User: The target is the ATP synthase F1 complex delta/epsilon subunit N-terminal domain-containing protein from the Microgenomates group.

Target sequence: MNMTDELLTVEISSPDKQIWHGTAESVSSENSAGVFDILPFHANFITIIEDKPIKIKTLDKTEEFKFANSILYVSLNKVLIYTL

Starting antibody Fv, numbered sequentially along each chain (H: heavy, L: light): VH: EVQLVQSGAEVKKPGSSVKVSCKASGGTLRRHLISWVRQAPGQGLEWMGGYIQLVRFENYAQKFQGRVTITADESTSTAYMELSSLRSEDTAVYYCARTENSGYTGSTGEYELLAYWGQGTLVTVSS VL: DIQMTQSPSSLSASVGDRVTITCRASQSIRTSLNWYQQKPGKAPKLLIYDASNLQSGVPSRFSGSGSGTDFTLTISSLQPEDFATYYCQQTADLPTTFGQGTKLEIK

Here is the predicted structure of the unmutated complex.
């Protein structure tokens, strides 16, 4: 069965506030091992992203964020991004 | 090899606070999830919360929200757990634990596995 | 929160027996499940991560299987040093949660 209509839920937060929240077809960025793409049903994944663009492809557009340091965490079709 | 060494046993009165330290050697803490897990006498393991110093990420189990604070000092490679408003049911062995995966290179399937554990710190709360 | 329920709460077995311990999650956690062994007076020790991967230094008689909501830890030939309490842990969502434990006693 094809599950192509499932979306990621994405949150970007700092200790003080929620920076962004929405749904997305994909989240892409880069760590020390290279570029990666997160699609629905991605395995659990955690990485540090240092000064690389984080691209969030929604149904309407691609949002882009960049932080000096962030943690990206993927679980159960949720992508949680924590930064300062 | 990473080793976690915790501060010694403590005896506390109800209503007070305790701060347990966890010093790492052979590795770092800043980029890892540092967890605190407790175990009351004869009981199971209970995750209290976790902290990632790099981004000051905090997550605490609902039961402890408002009473627990986890911090770390990279200059001394030491994590701390402070539990306030102590009650007799807080009598337990408190463990610090660190994940194997720092997330620096990104690894699938290794998130939150508690590969390194401190020796435990007995905190006794009695009047 | 995702609740983890272990079964049985305790069991007795003889050296050489095949032992099976189960863990059930309150919702699908795919393969995000770890197993720990704890001996009296000691900190827990990681045995299995991501449902089925054997941690380095752990004897091959230990194995894990399962996905979704139902998971199994198996000891293929029980040894005297396997007397311990075993815990599962879900890592699919925060807060991470443990099962209540399974105490394995040697007959």
């Amino acid at each position: 069965m094809n599950m192509t209509d499932e979306l990621l839920t994405v949150e970007i937060s700092s200790p003080d506030k929620q920076i962004w929240h929405g749904t997305a077809e994909s989240v892409s960025s880069e760590n020390s091992a290279g570029v990666f793409d997160i699609l629905p049903f991605h395995a659990n994944f955690i990485t540090i992203i240092e000064d690389k663009p984080i691209k969030i492809k929604t149904l309407d557009k691609t949002e882009e964020f960049k932080f000096a340091n962030s943690i990206l965490y993927v679980s159960l079709n949720k992508v949680l991004i924590y930064t300062l | 090899e990473v080793q976690l060494v915790q501060s010694g046993a403590e005896v506390k009165k109800p209503g007070s606070s305790v701060k347990v330290s966890c010093k790492a050697s052979g590795g770092t803490l800043r980029r890892h999830l540092i967890s605190w897990v407790r175990q009351a006498p004869g009981q199971g393991l209970e995750w209290m919360g976790g902290y990632i110093q790099l981004v000051r990420f905090e997550n605490y189990a609902q039961k402890f929200q408002g009473r627990v604070t986890i911090t770390a000092d990279e200059s001394t490679s030491t994590a701390y757990m402070e539990l306030s408003s102590l009650r007799s049911e807080d009598t337990a062995v408190y463990y610090c634990a660190r994940t194997e995966n720092s997330g620096y290179t990104g690894s699938t399937g290794e998130y939150e596995l508690l590969a390194y554990w401190g020796q435990g710190t007995l905190v006794t709360v009695s009047s | 929160d995702i609740q983890m329920t272990q079964s049985p709460s305790s069991l007795s077995a003889s050296v050489g027996d095949r032992v099976t311990i189960t863990c059930r999650a309150s919702q699908s956690i795919r393969t995000s499940l770890n197993w720990y062994q704890q001996k009296p007076g000691k900190a827990p020790k990681l045995l299995i991560y991501d449902a089925s991967n054997l941690q380095s230094g752990v004897p091959s008689r230990f194995s894990g299987s399962g996905s979704g909501t139902d998971f199994t830890l198996t000891i293929s030939s029980l040894q005297p040093e396997d007397f311990a309490t075993y815990y599962c842990q879900q890592t699919a969502d925060l807060p991470t949660t443990f099962g209540q434990g399974t105490k394995l006693e040697i007959k």

Advisor: The structures and the direction of every binding change come from computation, with no measurement to confirm them.

User: What does L:S32V do in CDR-L1?

Advisor: It is predicted to be harmful. The serine hydrogen-bonds to target N44, whereas valine has no hydroxyl and only grazes it. L:R30 also loses its packing against target F41.

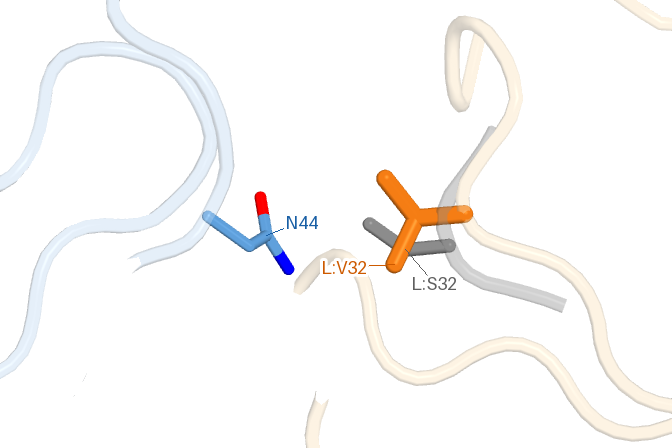
L:S32V beside target N44, with the old side chain gray, the new one orange and the target blue. Only one of the repeated predictions is pictured each time, with dashes for its possible hydrogen bonds; the text counts only contacts that most of the models share.

User: And H:G109N, in CDR-H3?

Advisor: Predicted binding is unchanged, so the starting design remains the incumbent. The glycine's backbone hydrogen bond to target N44 disappears, as does that from H:T105 to target N31, without evident cost.

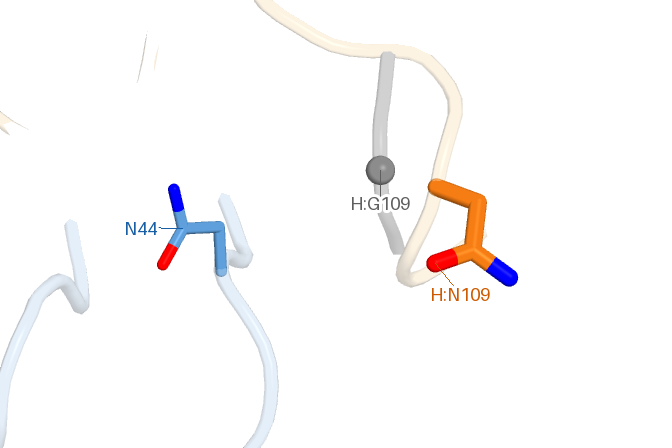
H:G109N with target N44.

User: What about H:Y111F in the same loop?

Advisor: This candidate is a better predicted binder and becomes the incumbent. Both rings pack against target I46 and Y73, a greasy patch that may prefer a side chain without a hydroxyl. The contacts themselves show no gain, and L:T91 even loses its backbone hydrogen bond to target N44.

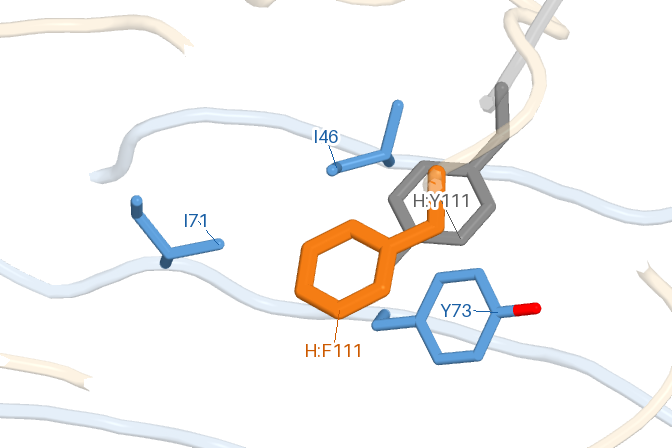
H:Y111F with target I46, I71 and Y73.

User: How does L:S32R fare?

Advisor: Predicted binding is reduced. Arginine rests against target N44 without the serine's hydrogen bond, and L:A92 slips off target L76. Like valine, it suggests that this spot wants a small polar group.

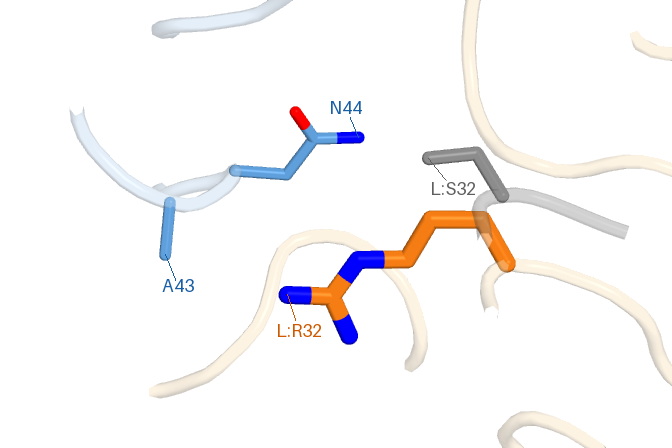
L:S32R with target A43 and N44.

User: What happens with H:F57W in CDR-H2?

Advisor: It is predicted to be strongly deleterious. Tryptophan keeps the phenylalanine's contact with target Y82 and adds target I71, while L:T91 regains its bond to target N44. However, H:L54 loses target I71. The larger ring may crowd its neighbor, though the contacts hardly explain so large a drop.

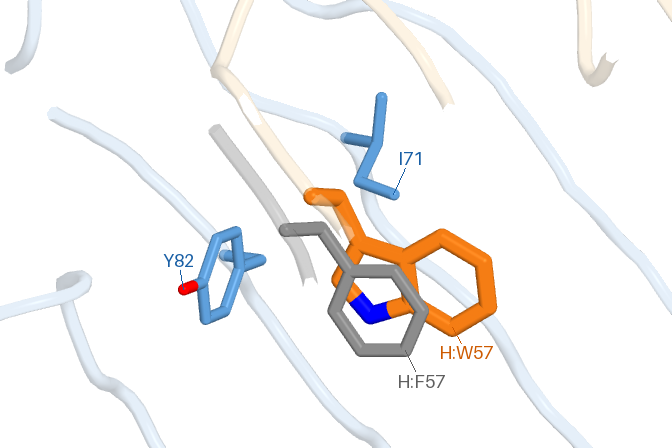
H:F57W with target I71 and Y82.

User: And H:Y104W in CDR-H3?

Advisor: The replacement is predicted to be neutral and is not kept. Tyrosine only brushes target T47 and I48 in the incumbent. Tryptophan packs against target I46, T47, I48 and I71, and its backbone hydrogen-bonds to T47, so more contact need not mean a better design.

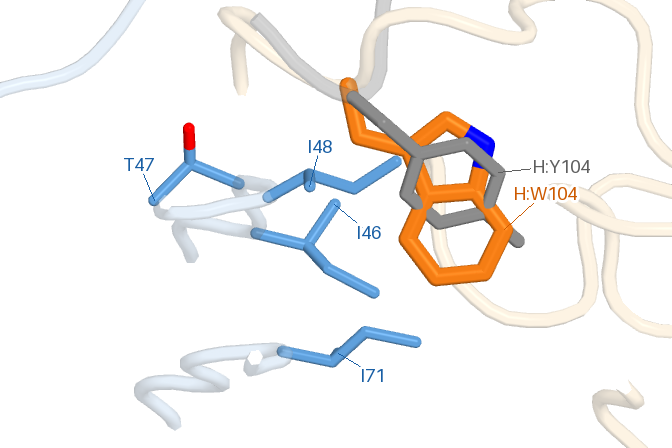
H:Y104W with target I46, T47, I48 and I71.

User: What does H:F57S do?

Advisor: It gives a far poorer predicted binder. The complex cannot be modelled reliably, so the new contacts are unknown. Serine removes the ring that lay against target Y82, and together with tryptophan this suggests a site closely fitted to phenylalanine.

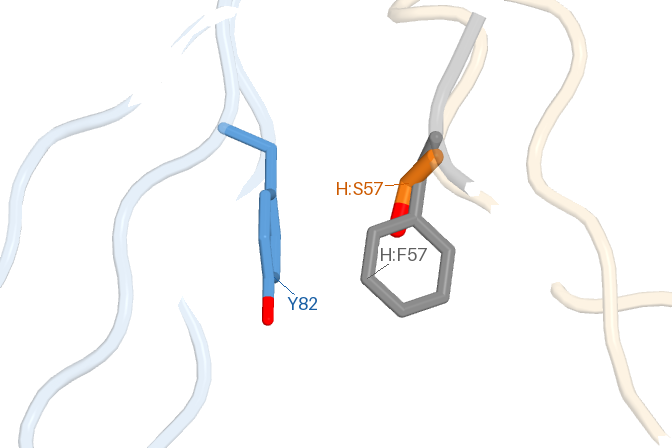
H:F57S with target Y82.

User: What about H:G103M + H:Y104E + H:G109N, all in CDR-H3?

Advisor: Predicted binding is improved, making this the incumbent. Where glycine barely reached target I46, H:M103 packs along the strand at target I46, T47 and I48, with backbone hydrogen bonds to T47 and I48. H:E104 trades the tyrosine's glancing contacts for backbone bonds to target S32, and H:T105 gains target A33. H:N109 makes no lasting contact. A flexible, nonpolar methionine plausibly suits those isoleucines, but the gain belongs to the combination.

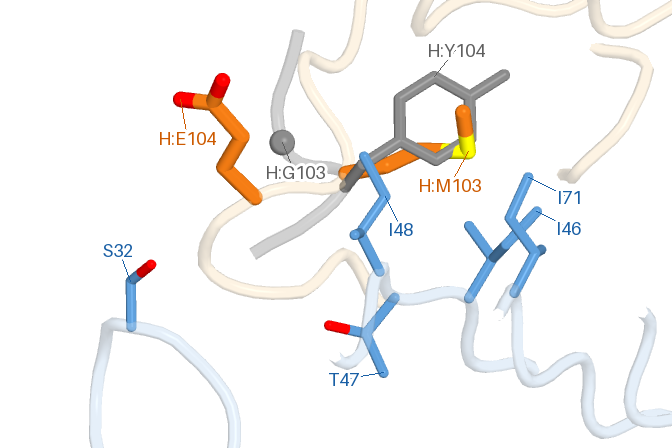
H:G103M + H:Y104E with target S32, I46, T47, I48 and I71.

User: And H:R56L + H:T105Y + H:S107D, across CDR-H2 and CDR-H3?

Advisor: Together they are predicted to be harmless, and the incumbent stays. H:L56 keeps target L84 but loses target P15. H:Y105 retains the backbone bond to target N31 and the packing on target A33, adding target S32. H:D107 preserves the backbone pairing with target I46. Main-chain bonds can survive a new side chain, which may explain the tolerance.

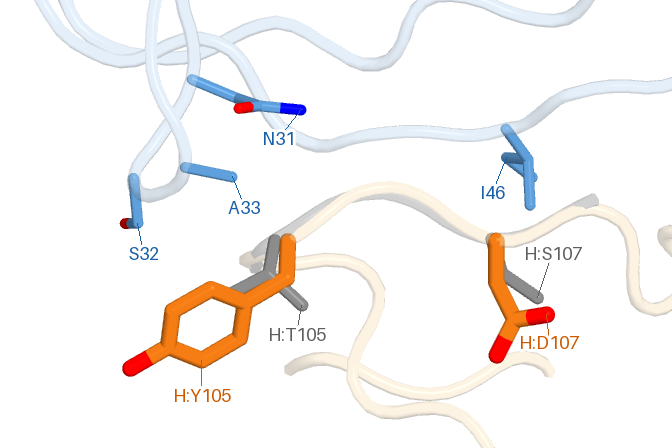
H:T105Y + H:S107D with target N31, S32, A33 and I46.

User: How does H:F111L compare?

Advisor: Predicted binding is unchanged, and phenylalanine stays. Leucine covers the same target I46 and Y73, so nonpolar bulk seems to matter more here than aromaticity.

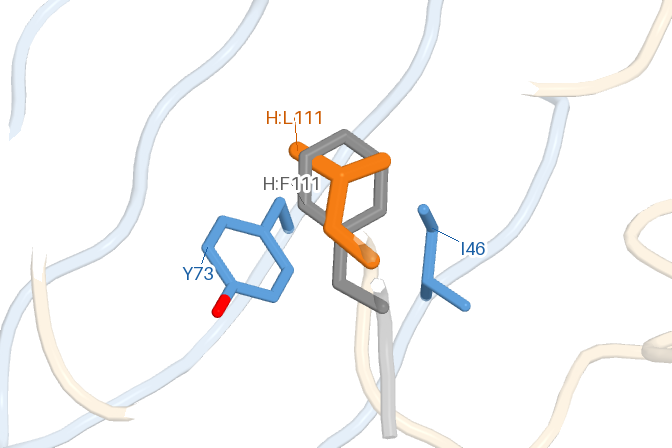
H:F111L with target I46 and Y73.

User: What about L:R30A in CDR-L1?

Advisor: It is predicted to be neutral and is not carried forward. Arginine lies against target F41 and L76, while alanine holds no steady contact. Those loop contacts appear dispensable.

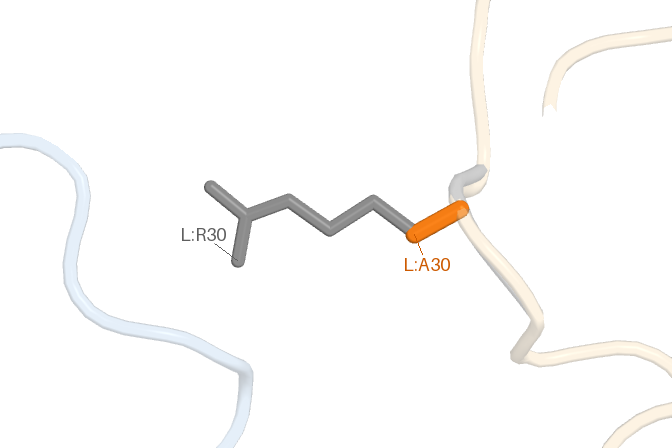
L:R30A, with the old binder overlaid on the new pose and no target residue near enough to draw.

User: What comes of H:L54G + H:T105I + H:G106D, in CDR-H2 and CDR-H3?

Advisor: Predicted binding is sharply reduced. Glycine gives up the leucine's packing on target I48, N69 and I71. H:I105 loses the backbone bond to target N31, and H:D106 lacks even the glycine's light contacts. H:V55 shifts from target S70, Y82 and T83 toward target I48, and H:F57 picks up target I71. Lost hydrophobic packing is a plausible cause, but no single replacement can be blamed.

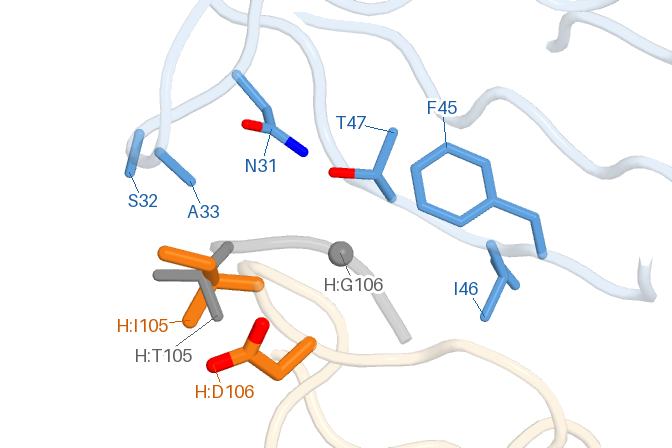
H:T105I + H:G106D with target N31, S32, A33, F45, I46 and T47.

User: And H:I52F in CDR-H2?

Advisor: This is a poorer predicted binder. Phenylalanine keeps the isoleucine's contact with target I71 and reaches target I48, but H:L54 loses I71. The ring may be too bulky for this cluster.

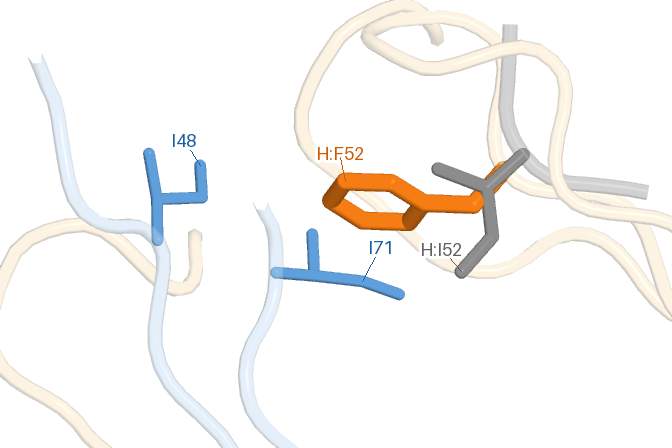
H:I52F with target I48 and I71.

User: What about H:R31L + H:R56M + H:G106I, one in each heavy-chain CDR?

Advisor: The set is predicted to be very harmful. H:L31 keeps target I48 but forfeits the salt bridge to target E50, and H:M56 keeps target L84 but loses target P15. H:I106 settles against target A33, while H:M103 loses its hold on target T47 and H:E104 its backbone pairing with target S32. Both the missing charge and a displaced CDR-H3 could contribute.

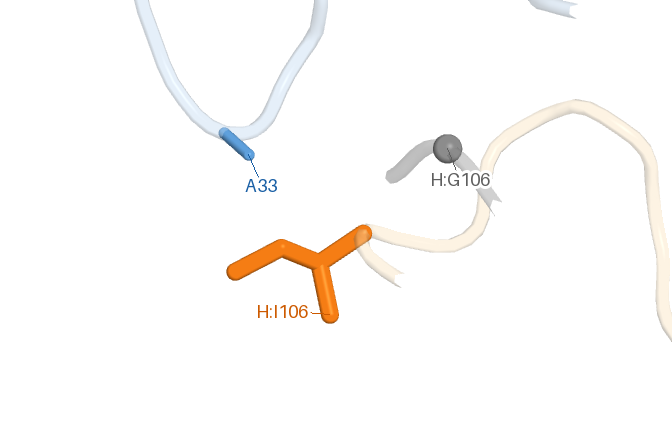
H:G106I with target A33, the old binder overlaid on the new pose.

User: What does H:R31A do alone, in CDR-H1?

Advisor: It is predicted to be deleterious. Alanine still touches target I48 but cannot pair with target E50, which points to the arginine's charge as its useful feature. Elsewhere, H:E110 loses a hydrogen bond to target N44 and H:M103 gains target I71.

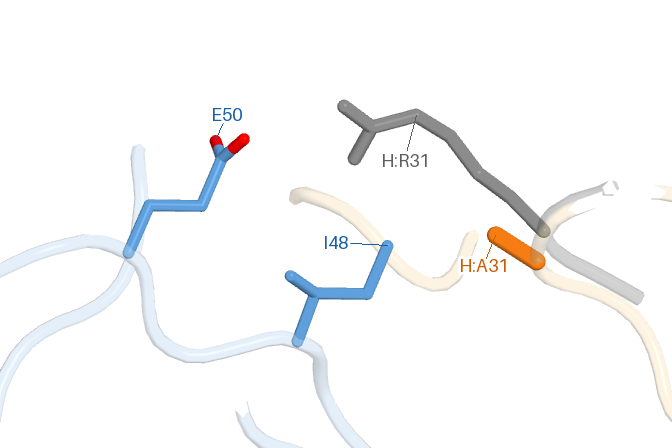
H:R31A with target I48 and E50.

User: And H:E104I?

Advisor: Predicted binding is unchanged, so glutamate stays. Isoleucine loses the main-chain pairing with target S32, though its backbone still hydrogen-bonds to that residue. The acidic side chain appears unnecessary.

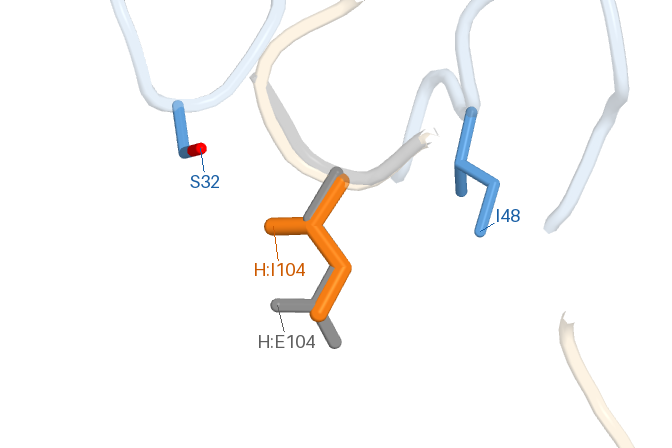
H:E104I with target S32 and I48.

User: How does H:M103R fare?

Advisor: It makes a much poorer predicted binder. The methionine's packing and backbone bonds along target I46, T47 and I48 all vanish. H:E104 and H:T105 lose backbone bonds to target S32 and N31 respectively, and H:L54 loses target I71. A charge probably fits badly on this hydrophobic strand and unseats the loop.

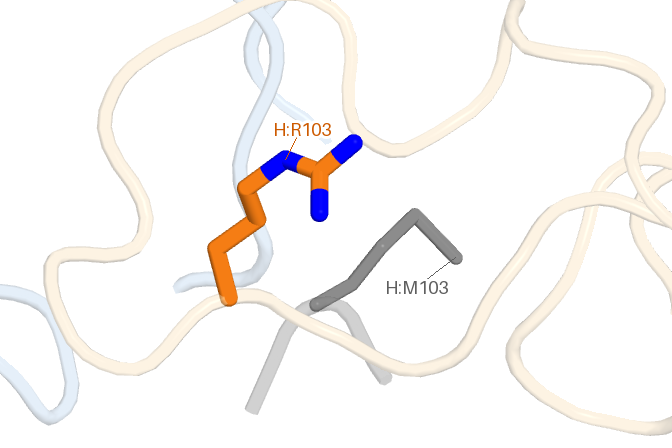
H:M103R, with the old binder overlaid on the new pose and no target residue near enough to draw.

User: What about L:P95H in CDR-L3?

Advisor: It is predicted to be beneficial and becomes the incumbent. Neither proline nor histidine contacts the target steadily, so the effect is probably indirect, perhaps through a less constrained loop. L:L94 now packs against target L80, H:N109 pairs with the backbone of target N44, and H:M103 reaches target I71 as H:L54 leaves it. The H:E110 bond to target N44 and the salt bridge from L:D93 to target K78 are lost.

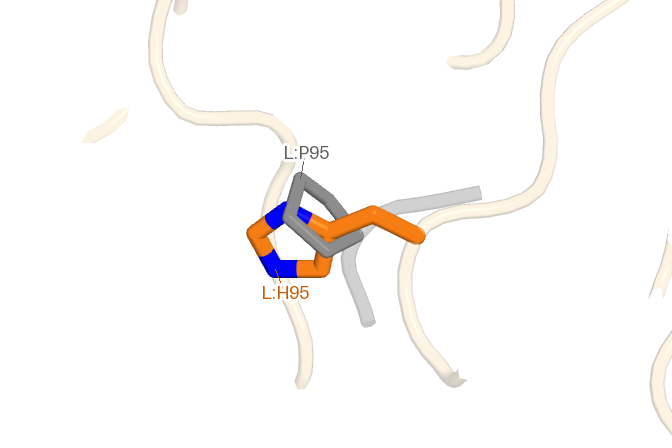
L:P95H, with no target residue near enough to draw.

User: Which design is best overall?

Advisor: The one carrying H:G103M + H:Y104E + H:G109N + H:Y111F + L:P95H. It is a far better predicted binder than the start, with a confidently modelled interface.

Its sequence: VH: EVQLVQSGAEVKKPGSSVKVSCKASGGTLRRHLISWVRQAPGQGLEWMGGYIQLVRFENYAQKFQGRVTITADESTSTAYMELSSLRSEDTAVYYCARTENSMETGSTNEFELLAYWGQGTLVTVSS VL: DIQMTQSPSSLSASVGDRVTITCRASQSIRTSLNWYQQKPGKAPKLLIYDASNLQSGVPSRFSGSGSGTDFTLTISSLQPEDFATYYCQQTADLHTTFGQGTKLEIK

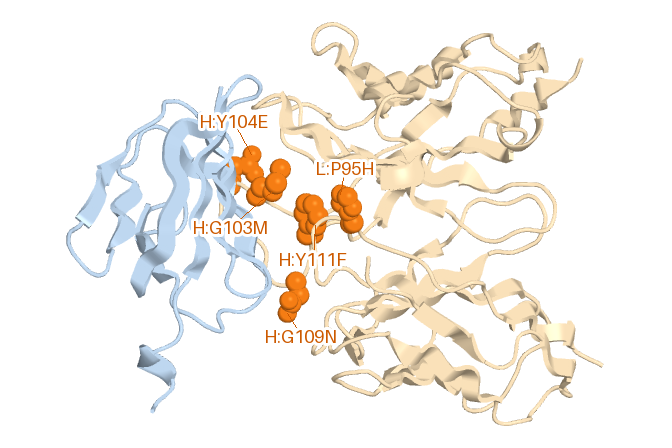
The whole final complex, with the target pale blue, the binder pale orange and side chains that differ from the start as orange spheres.

User: What does this target want from a binder?

Advisor: The predictions favor well-fitted nonpolar side chains over the target's strands: methionine at H:103 along target I46, T47 and I48, phenylalanine or leucine at H:111 against target I46 and Y73, and phenylalanine at H:57 on target Y82. H:I52, H:L54 and H:V55 complete the cover around target I48 and I71, while CDR-H3 backbone bonds hold the strand and the loop at target N31 and S32.

They also favor arginine at H:31 for target E50, serine at L:32 for target N44, and histidine over proline at L:95. H:104 and L:30 appear tolerant.

They disfavor arginine at H:103, extra bulk at H:52, a much larger or smaller residue at H:57, and losing the salt bridge at H:31 or the hydrogen bond at L:32. Combinations that replace H:G106 also fare poorly, though its own part is unresolved.